The target was a DUF4240 domain-containing protein from Bacteroidota, possibly just one domain of it. Its site was a largely helical surface, edged by loops and a little strand, where acidic side chains lay among tryptophans and other hydrophobic residues.

The target sequence: MKNIIYKILWSTIEDFVGLWEILWELNSLLPEKSHKENLESVRKILKYFLEQNLVTFYMNKWGNDELEGLSSNEAILFLKDEKYWNAPAINEMCIKIGNTEKGEKFYNEELVSDFI

The starting antibody Fv: VH: DVQLQESGPSLVKPSQTLSLTCSVTGDIKFFKAWSWIRKFPGNRLEYMGYVTRSGKSNYNPSLKSRISITRDTSKNQYYLDLNSVTTEDTATYYCANGRLSYWGQGTLVTVSA VL: DIVLTQSPATLSVTPGNSVSLSCRASQSLYFYLHWYQQKSHESPRLLIKFANMLESGIPSRFSGSGSGTDFTLSINSVETEDFGMYFCQQSLDTIRTFGGGTKLEIK

Computed backbone of the complex, before any changes:
Amino acid sequence: MKNIIYKILWSTIEDFVGLWEILWELNSLLPEKSHKENLESVRKILKYFLEQNLVTFYMNKWGNDELEGLSSNEAILFLKDEKYWNAPAINEMCIKIGNTEKGEKFYNEELVSDFI
Amino acid sequence: DVQLQESGPSLVKPSQTLSLTCSVTGDIKFFKAWSWIRKFPGNRLEYMGYVTRSGKSNYNPSLKSRISITRDTSKNQYYLDLNSVTTEDTATYYCANGRLSYWGQGTLVTVSA
Amino acid sequence: DIVLTQSPATLSVTPGNSVSLSCRASQSLYFYLHWYQQKSHESPRLLIKFANMLESGIPSRFSGSGSGTDFTLSINSVETEDFGMYFCQQSLDTIRTFGGGTKLEIK
Repeated sequence: MKNIIYKILWSTIEDFVGLWEILWELNSLLPEKSHKENLESVRKILKYFLEQNLVTFYMNKWGNDELEGLSSNEAILFLKDEKYWNAPAINEMCIKIGNTEKGEKFYNEELVSDFI
Repeated sequence: DVQLQESGPSLVKPSQTLSLTCSVTGDIKFFKAWSWIRKFPGNRLEYMGYVTRSGKSNYNPSLKSRISITRDTSKNQYYLDLNSVTTEDTATYYCANGRLSYWGQGTLVTVSA
Repeated sequence: DIVLTQSPATLSVTPGNSVSLSCRASQSLYFYLHWYQQKSHESPRLLIKFANMLESGIPSRFSGSGSGTDFTLSINSVETEDFGMYFCQQSLDTIRTFGGGTKLEIK
């Protein structure tokens, strides 16, 4: 689980990634777990990242380059919305995730050792 | 819209340093990490390394002693320096984003005496 | 290093027929395998990410399958604009590697 958490955090350092892409990454890493189990795990991991200010969520219309940042409180509410866990069609609103400076520091210094 | 464009010399002499610039136009907050890739004659692709927004770099071990990838955030530019080149470094050089989903057009660099 | 072996090296096909291109990895990649197309004088173009996820704007005749060590890119009813080079690329390691490529050419 720890290595999975760092893999997910790296994905947010590498690029802006969609919620559905993070879920899909976990499904790929843990294919023996159900989709529902992996969704709940991703929700917990991302909630931790938001509470620790390791990432920011962004509203994005799929297919353009505009990103509208969300507060951590707003972002936590979006974790529960089933709509954003599926790949969007062109021009459909989606949630993207990017790291903060603190998030990259936590990744580089392996500071997420006591969570989950 | 985001565009990546490589620039630099097309001819470099052996033992010199190859220096290339990747210029990014558009909303750069859309990109997090930046990569350099090269394509040799014969269609072999080699990932060279990356730099993150914070300036941390990591390199292909085969190039580690010769390569530097850096950035200037005030200019939206990313740089590749490859030291002590030989004719085996002749390639088309590309910059790309972290996930390799956006690529520059590429620039052919020939290393020749 | 993670080695990716693509086969065949060259694949000749008549437009309208379907083809499959193979990529084999030296270790399990899970689904961290991506497919690129490169036509003459163009930059590589991402087709498929995470083994089977079609990139936005890519025609639905392209599809990807496989996981672990064995991956396939399929092109259903090849069109003339599809000829060119195809590369697989792994991202399990932050220092990526590419396959040697498959050239798709007109028969």

Antibody residues are marked HC or LC for heavy or light chain and numbered sequentially along each, and unmarked residues belong to the target. Every structure and effect described here came from a computed model of the interface rather than from measurement.

The first trial swapped HC lysine 32 to arginine, HC arginine 99 to tyrosine and LC tyrosine 32 to leucine, and came out far behind the start in the prediction. HC Lys32 had hydrogen-bonded to Asn99, HC Arg99 had paired with Glu21, and LC Tyr32 had hydrogen-bonded to Glu25. The variant had no reliable binding mode, and no single swap could be blamed.

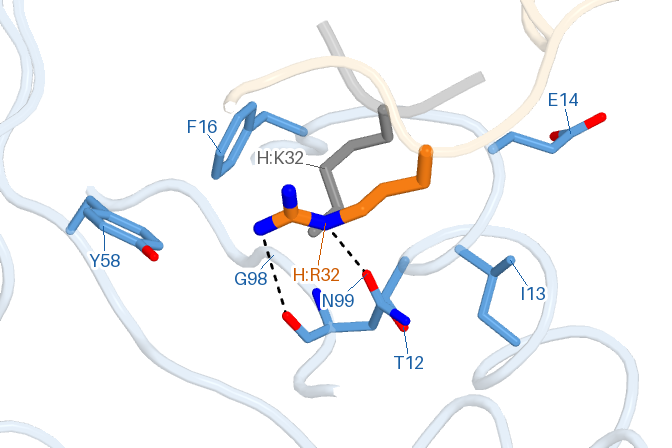
HC lysine 32 to arginine near Ile13, Phe16 and Asn99, with the old side chain gray, the new one orange and target residues blue. In every panel, a dashed line is a polar contact in that particular model; only those that persist from model to model count as bonds in the text.

Trial 2 changed LC tyrosine 30 to serine and LC tyrosine 32 to aspartate, both in CDR-L1, and predicted affinity was lower. The aspartate formed a salt bridge with Lys7, but the Glu25 hydrogen bond disappeared and neither position still reached Leu29. The new charge pair apparently could not replace the two rings.

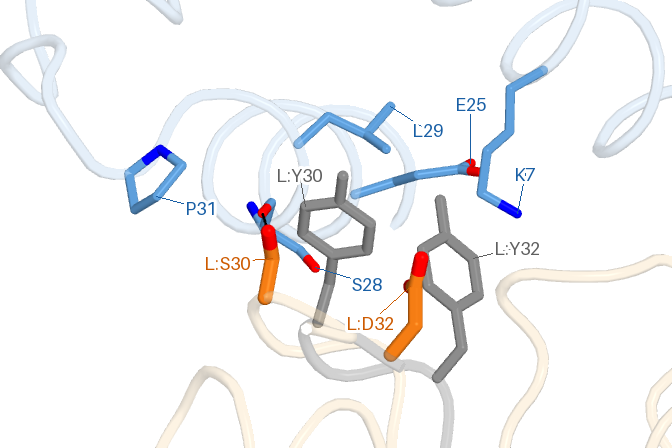
LC tyrosine 30 to serine and tyrosine 32 to aspartate, with Lys7, Glu25, Ser28 and Leu29.

Swapping HC arginine 99 to serine, in CDR-H3, reduced predicted binding in trial 3. Serine stayed against Glu14 and Asp15 and hydrogen-bonded to the latter, but the Glu21 salt bridge was gone. This acidic patch seemed to prefer a long, positive side chain.

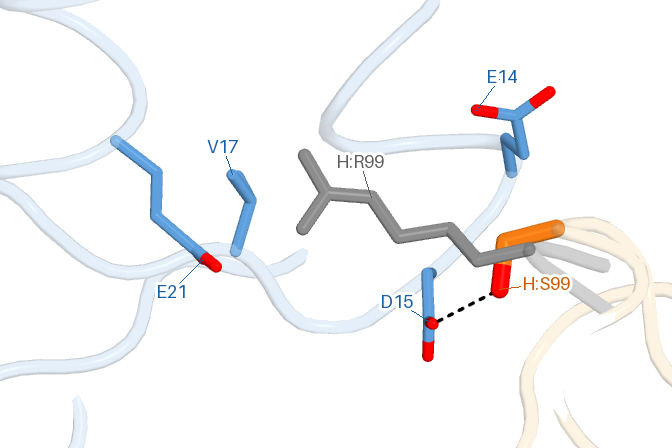
HC arginine 99 to serine, with Glu14, Asp15 and Glu21.

Trial 4 combined HC arginine 99 to leucine with LC lysine 49 to alanine, for a large predicted loss. Both original residues had formed salt bridges with Glu21. Leaving that carboxylate without either partner may explain why no dependable complex emerged.

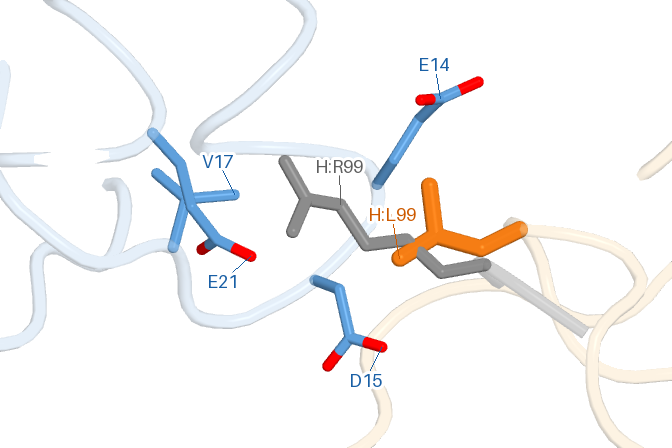
HC arginine 99 to leucine, with Glu14, Asp15 and Glu21.

In trial 5, LC phenylalanine 31 to glutamine gave a better predicted binder. The ring had only rested against Ser28, whereas glutamine also hydrogen-bonded to it, so a polar residue plausibly suited this small polar neighbor. Elsewhere, HC Thr52 gained contact with Trp10 and Ile13, while LC Phe50 left Trp24. This became the best design so far.

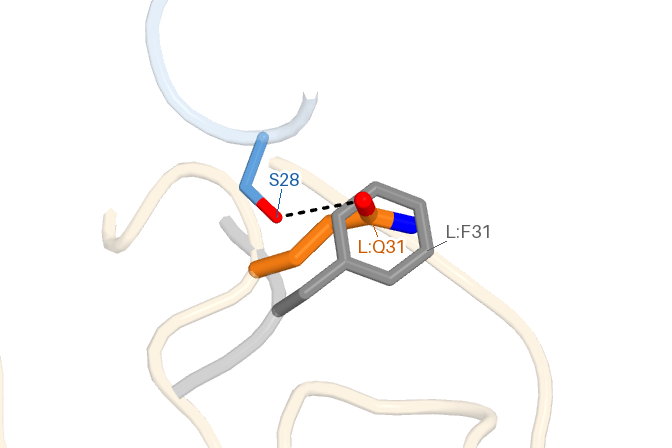
LC phenylalanine 31 to glutamine beside Ser28.

Trial 6, HC lysine 32 to glycine with HC glycine 98 to leucine, came out behind that design in the prediction. Leucine added packing against Trp10 and Glu14, but glycine gave up the lysine's contacts with Ile13, Asp15, Phe16 and Asn99. HC Ala33 also lost its hold on Glu14. Those losses probably outweighed the added packing.

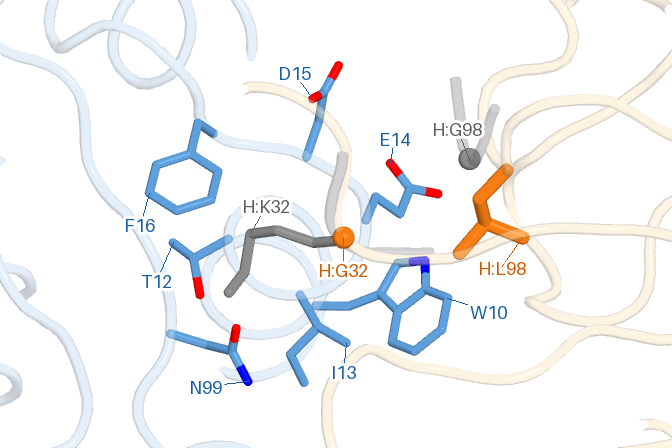
HC lysine 32 to glycine and glycine 98 to leucine, with Trp10, Ile13, Glu14, Phe16 and Asn99.

Trial 7 paired HC tyrosine 50 to phenylalanine with LC leucine 92 to histidine, and predicted affinity was much lower. Phenylalanine still lay against Trp10, and histidine made a backbone hydrogen bond to Lys7, which leucine had only grazed. HC Asp27 left Asp65 and HC Thr52 left Ile13, but the contacts hardly explained so large a drop.

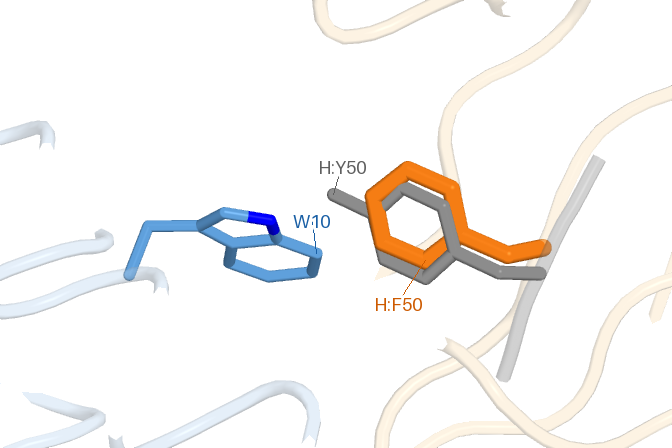
HC tyrosine 50 to phenylalanine beside Trp10.

With HC aspartate 27 to glutamate and HC alanine 33 to arginine, trial 8 was a far poorer predicted binder. The aspartate had sat near the similarly charged Asp65, and the alanine had shared a main-chain hydrogen bond with Glu14. Arginine may have been too long for that close approach, but no trustworthy complex was available to check.

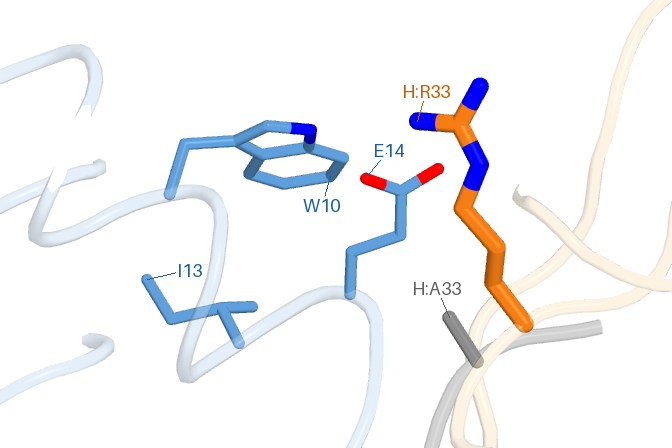
HC alanine 33 to arginine, with Trp10, Ile13 and Glu14.

HC arginine 99 to asparagine sharply reduced predicted binding in trial 9. In the best design so far, the arginine bridged Asp15 and Glu21 and hydrogen-bonded to the Phe16 backbone, while the variant found no settled position. Like serine, asparagine lacked reach and charge, though why it fared so much worse was unclear.

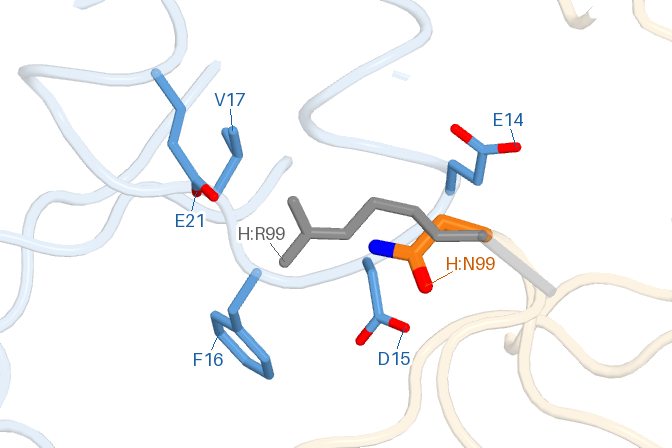
HC arginine 99 to asparagine, with Asp15, Phe16 and Glu21.

Trial 10 swapped HC alanine 33 to isoleucine and LC lysine 49 to aspartate, and came out ahead in the prediction. Isoleucine lost the main-chain bond to Glu14 but extended its packing to Trp10 and Ile13, and HC Lys32 gained a hydrogen bond to the Thr12 backbone. The LC framework lysine had by then scarcely reached Glu21, and aspartate placed a like charge nearby. Hydrophobic filling seemed the likelier benefit, though neither swap was tested alone. Both were carried forward.

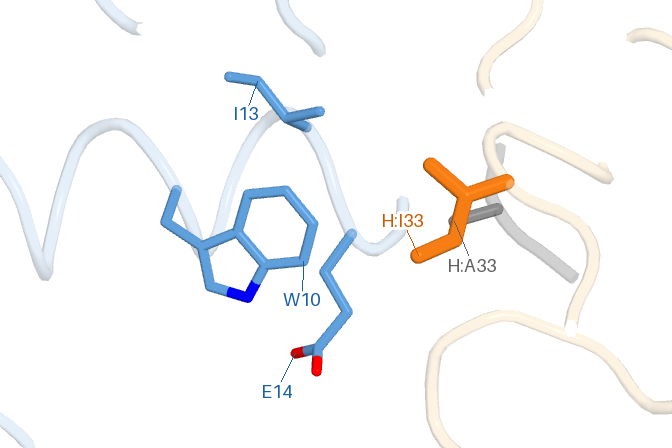
HC alanine 33 to isoleucine, with Trp10, Ile13 and Glu14.

Trial 11, HC lysine 32 to tyrosine, brought a large predicted loss. The ring lay against Phe16 and Asn99, without the lysine's hydrogen bonds to Thr12 and Asn99 or its packing on Ile13 and Asp15. Light-chain contacts with Trp24 and Ser28 also fell away. The spot appeared to need a slender chain ending in an amine.

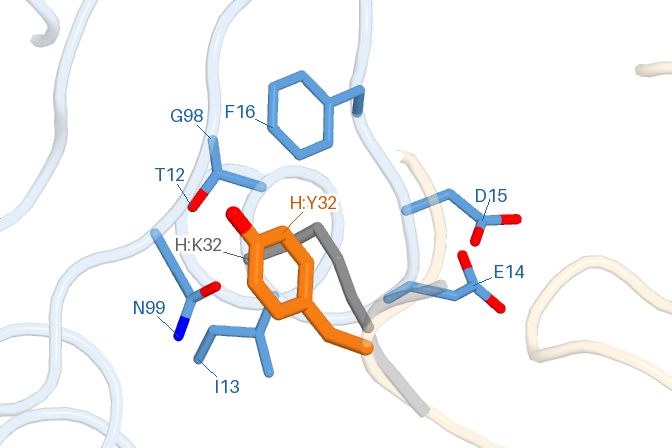
HC lysine 32 to tyrosine, with Thr12, Ile13, Phe16 and Asn99.

For trial 12, LC phenylalanine 50 went to isoleucine in CDR-L2, and predicted affinity was far lower. The ring had covered Trp24, Glu25 and Ser28, whereas isoleucine made no lasting contact, and HC Arg99 lost its bridge to Glu21. Hydrophobicity without a broad aromatic face was apparently not enough.

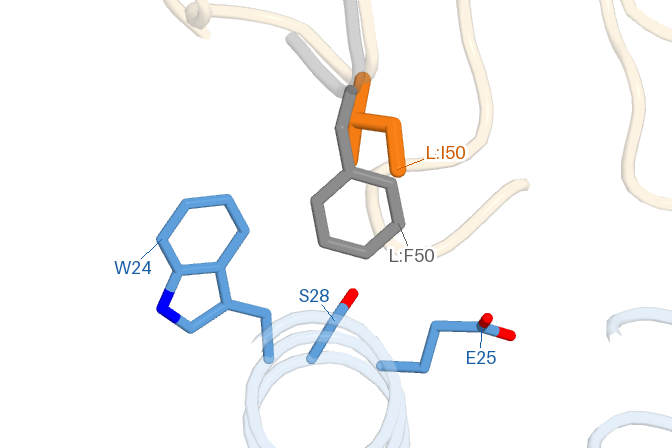
LC phenylalanine 50 to isoleucine, with Trp24, Glu25 and Ser28.

Trial 13 changed HC lysine 29 to threonine and HC tyrosine 50 to glycine, and fell far behind in the prediction. The lysine had only brushed Phe16 and Leu67, while the tyrosine had leaned on Trp10. Losing the ring was the more obvious suspect, although the variant could not be placed with confidence.

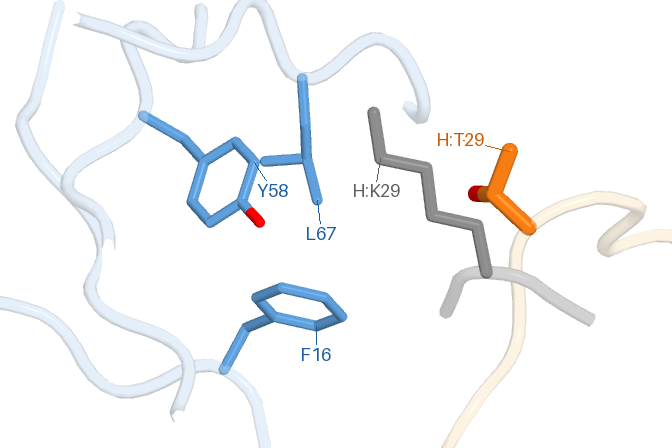
HC lysine 29 to threonine, laid onto the earlier design's pose, with Phe16 and Leu67.

LC tyrosine 32 to serine and LC leucine 92 to histidine made trial 14 a much poorer predicted binder, with no convincing complex. Serine was presumably too small to span Lys7, Glu25 and Leu29 as tyrosine had. However, the histidine had also featured in trial 7's large predicted loss, so either swap could have been responsible.

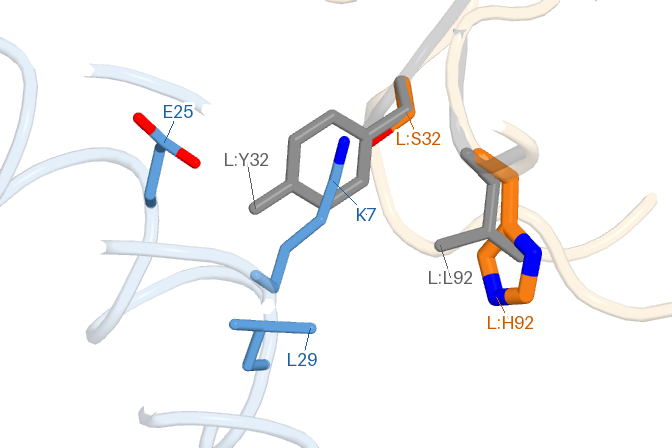
LC tyrosine 32 to serine and leucine 92 to histidine, laid onto the earlier design's pose, with Lys7, Glu25 and Leu29.

Trial 15 swapped HC phenylalanine 31 to isoleucine, LC methionine 53 to glutamine and LC arginine 96 to tyrosine, and predicted binding was improved. Neither residue at HC 31 held the target, and glutamine lay against Trp24 as methionine had. In CDR-L3, the tyrosine replaced a salt bridge to Glu14 with a hydrogen bond, suggesting that a neutral donor sufficed there. The contacts did not explain the gain, and all three swaps entered the best design so far.

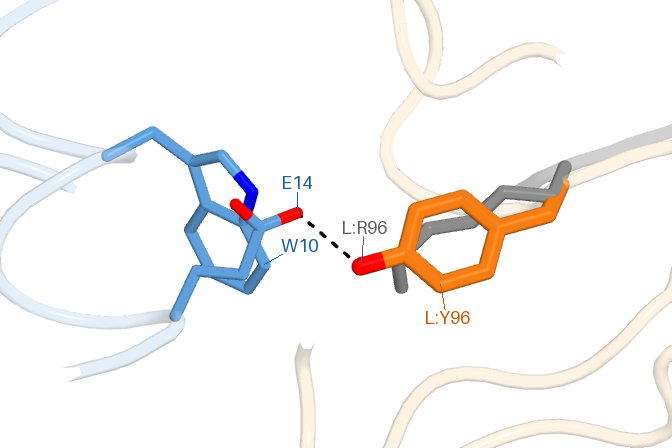
LC arginine 96 to tyrosine, with Trp10 and Glu14.

Trial 16 combined HC lysine 32 to asparagine, HC glycine 98 to arginine and LC tyrosine 30 to isoleucine, for a large predicted loss. It removed the lysine that reached Thr12 and Asn99 and the ring over Ser28 and Leu29, and added bulk near Glu14. With no credible binding mode, these effects could not be separated.

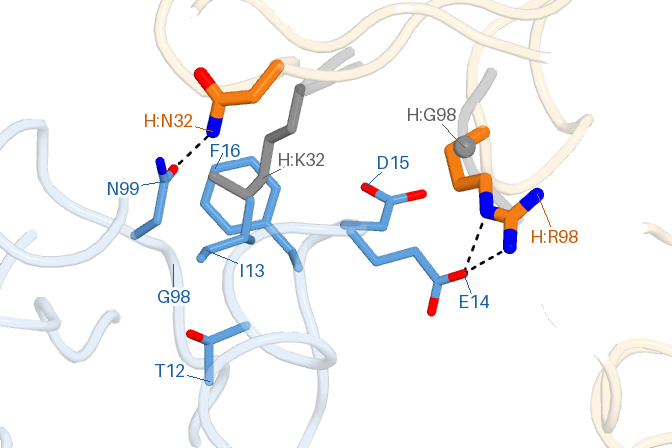
HC lysine 32 to asparagine and glycine 98 to arginine, with Thr12, Glu14, Phe16 and Asn99.

Trial 17 revisited LC phenylalanine 50 to isoleucine in the newer background, and predicted affinity was lower. Again the contacts with Trp24, Glu25 and Ser28 vanished, along with the bridge from HC Arg99 to Glu21. This time the arginine paired with Asp15, perhaps softening the loss.

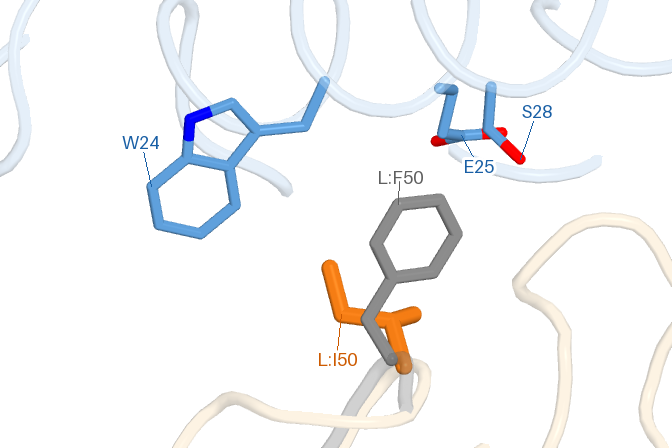
LC phenylalanine 50 to isoleucine, with Trp24, Glu25 and Ser28.

The best design overall was that of trial 15, a far better predicted binder than the start, with a confidently modelled interface. It carried HC Ile31 and Ile33, and LC Gln31, Asp49, Gln53 and Tyr96.

Its sequences: VH: DVQLQESGPSLVKPSQTLSLTCSVTGDIKFIKIWSWIRKFPGNRLEYMGYVTRSGKSNYNPSLKSRISITRDTSKNQYYLDLNSVTTEDTATYYCANGRLSYWGQGTLVTVSA VL: DIVLTQSPATLSVTPGNSVSLSCRASQSLYQYLHWYQQKSHESPRLLIDFANQLESGIPSRFSGSGSGTDFTLSINSVETEDFGMYFCQQSLDTIYTFGGGTKLEIK

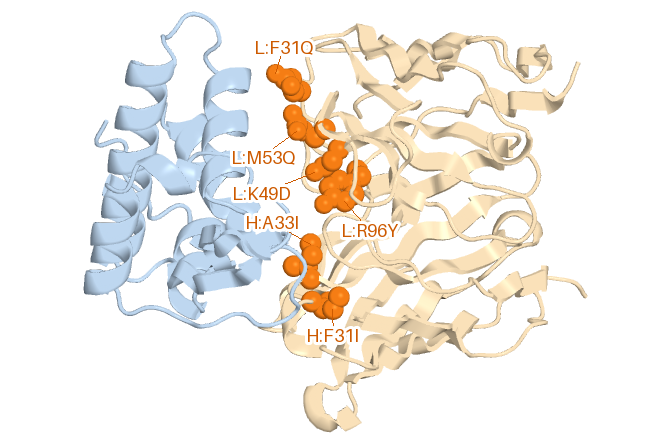
The whole final complex, with the target pale blue, the binder pale orange and side chains that differ from the start as orange spheres.

For this target, the predictions favored arginine at HC 99 facing Asp15 and Glu21, and lysine at HC 32 reaching Thr12 and Asn99. They favored an aromatic ring at LC 50 against Trp24 and glutamine at LC 31 beside Ser28. Evidence from combined swaps also supported tyrosines at LC 30 and 32 over the helix bearing Glu25 and Leu29, tyrosine at HC 50 and isoleucine at HC 33 against Trp10, and a hydrogen-bond donor at LC 96 for Glu14. They disfavored neutralizing HC 99, replacing the HC 32 lysine or shrinking the contacting rings at LC 30, 32 and 50, and cast doubt on histidine at LC 92. Despite the acidic site, positive charge was not needed everywhere, since designs came out ahead in the prediction without it at LC 49 and 96.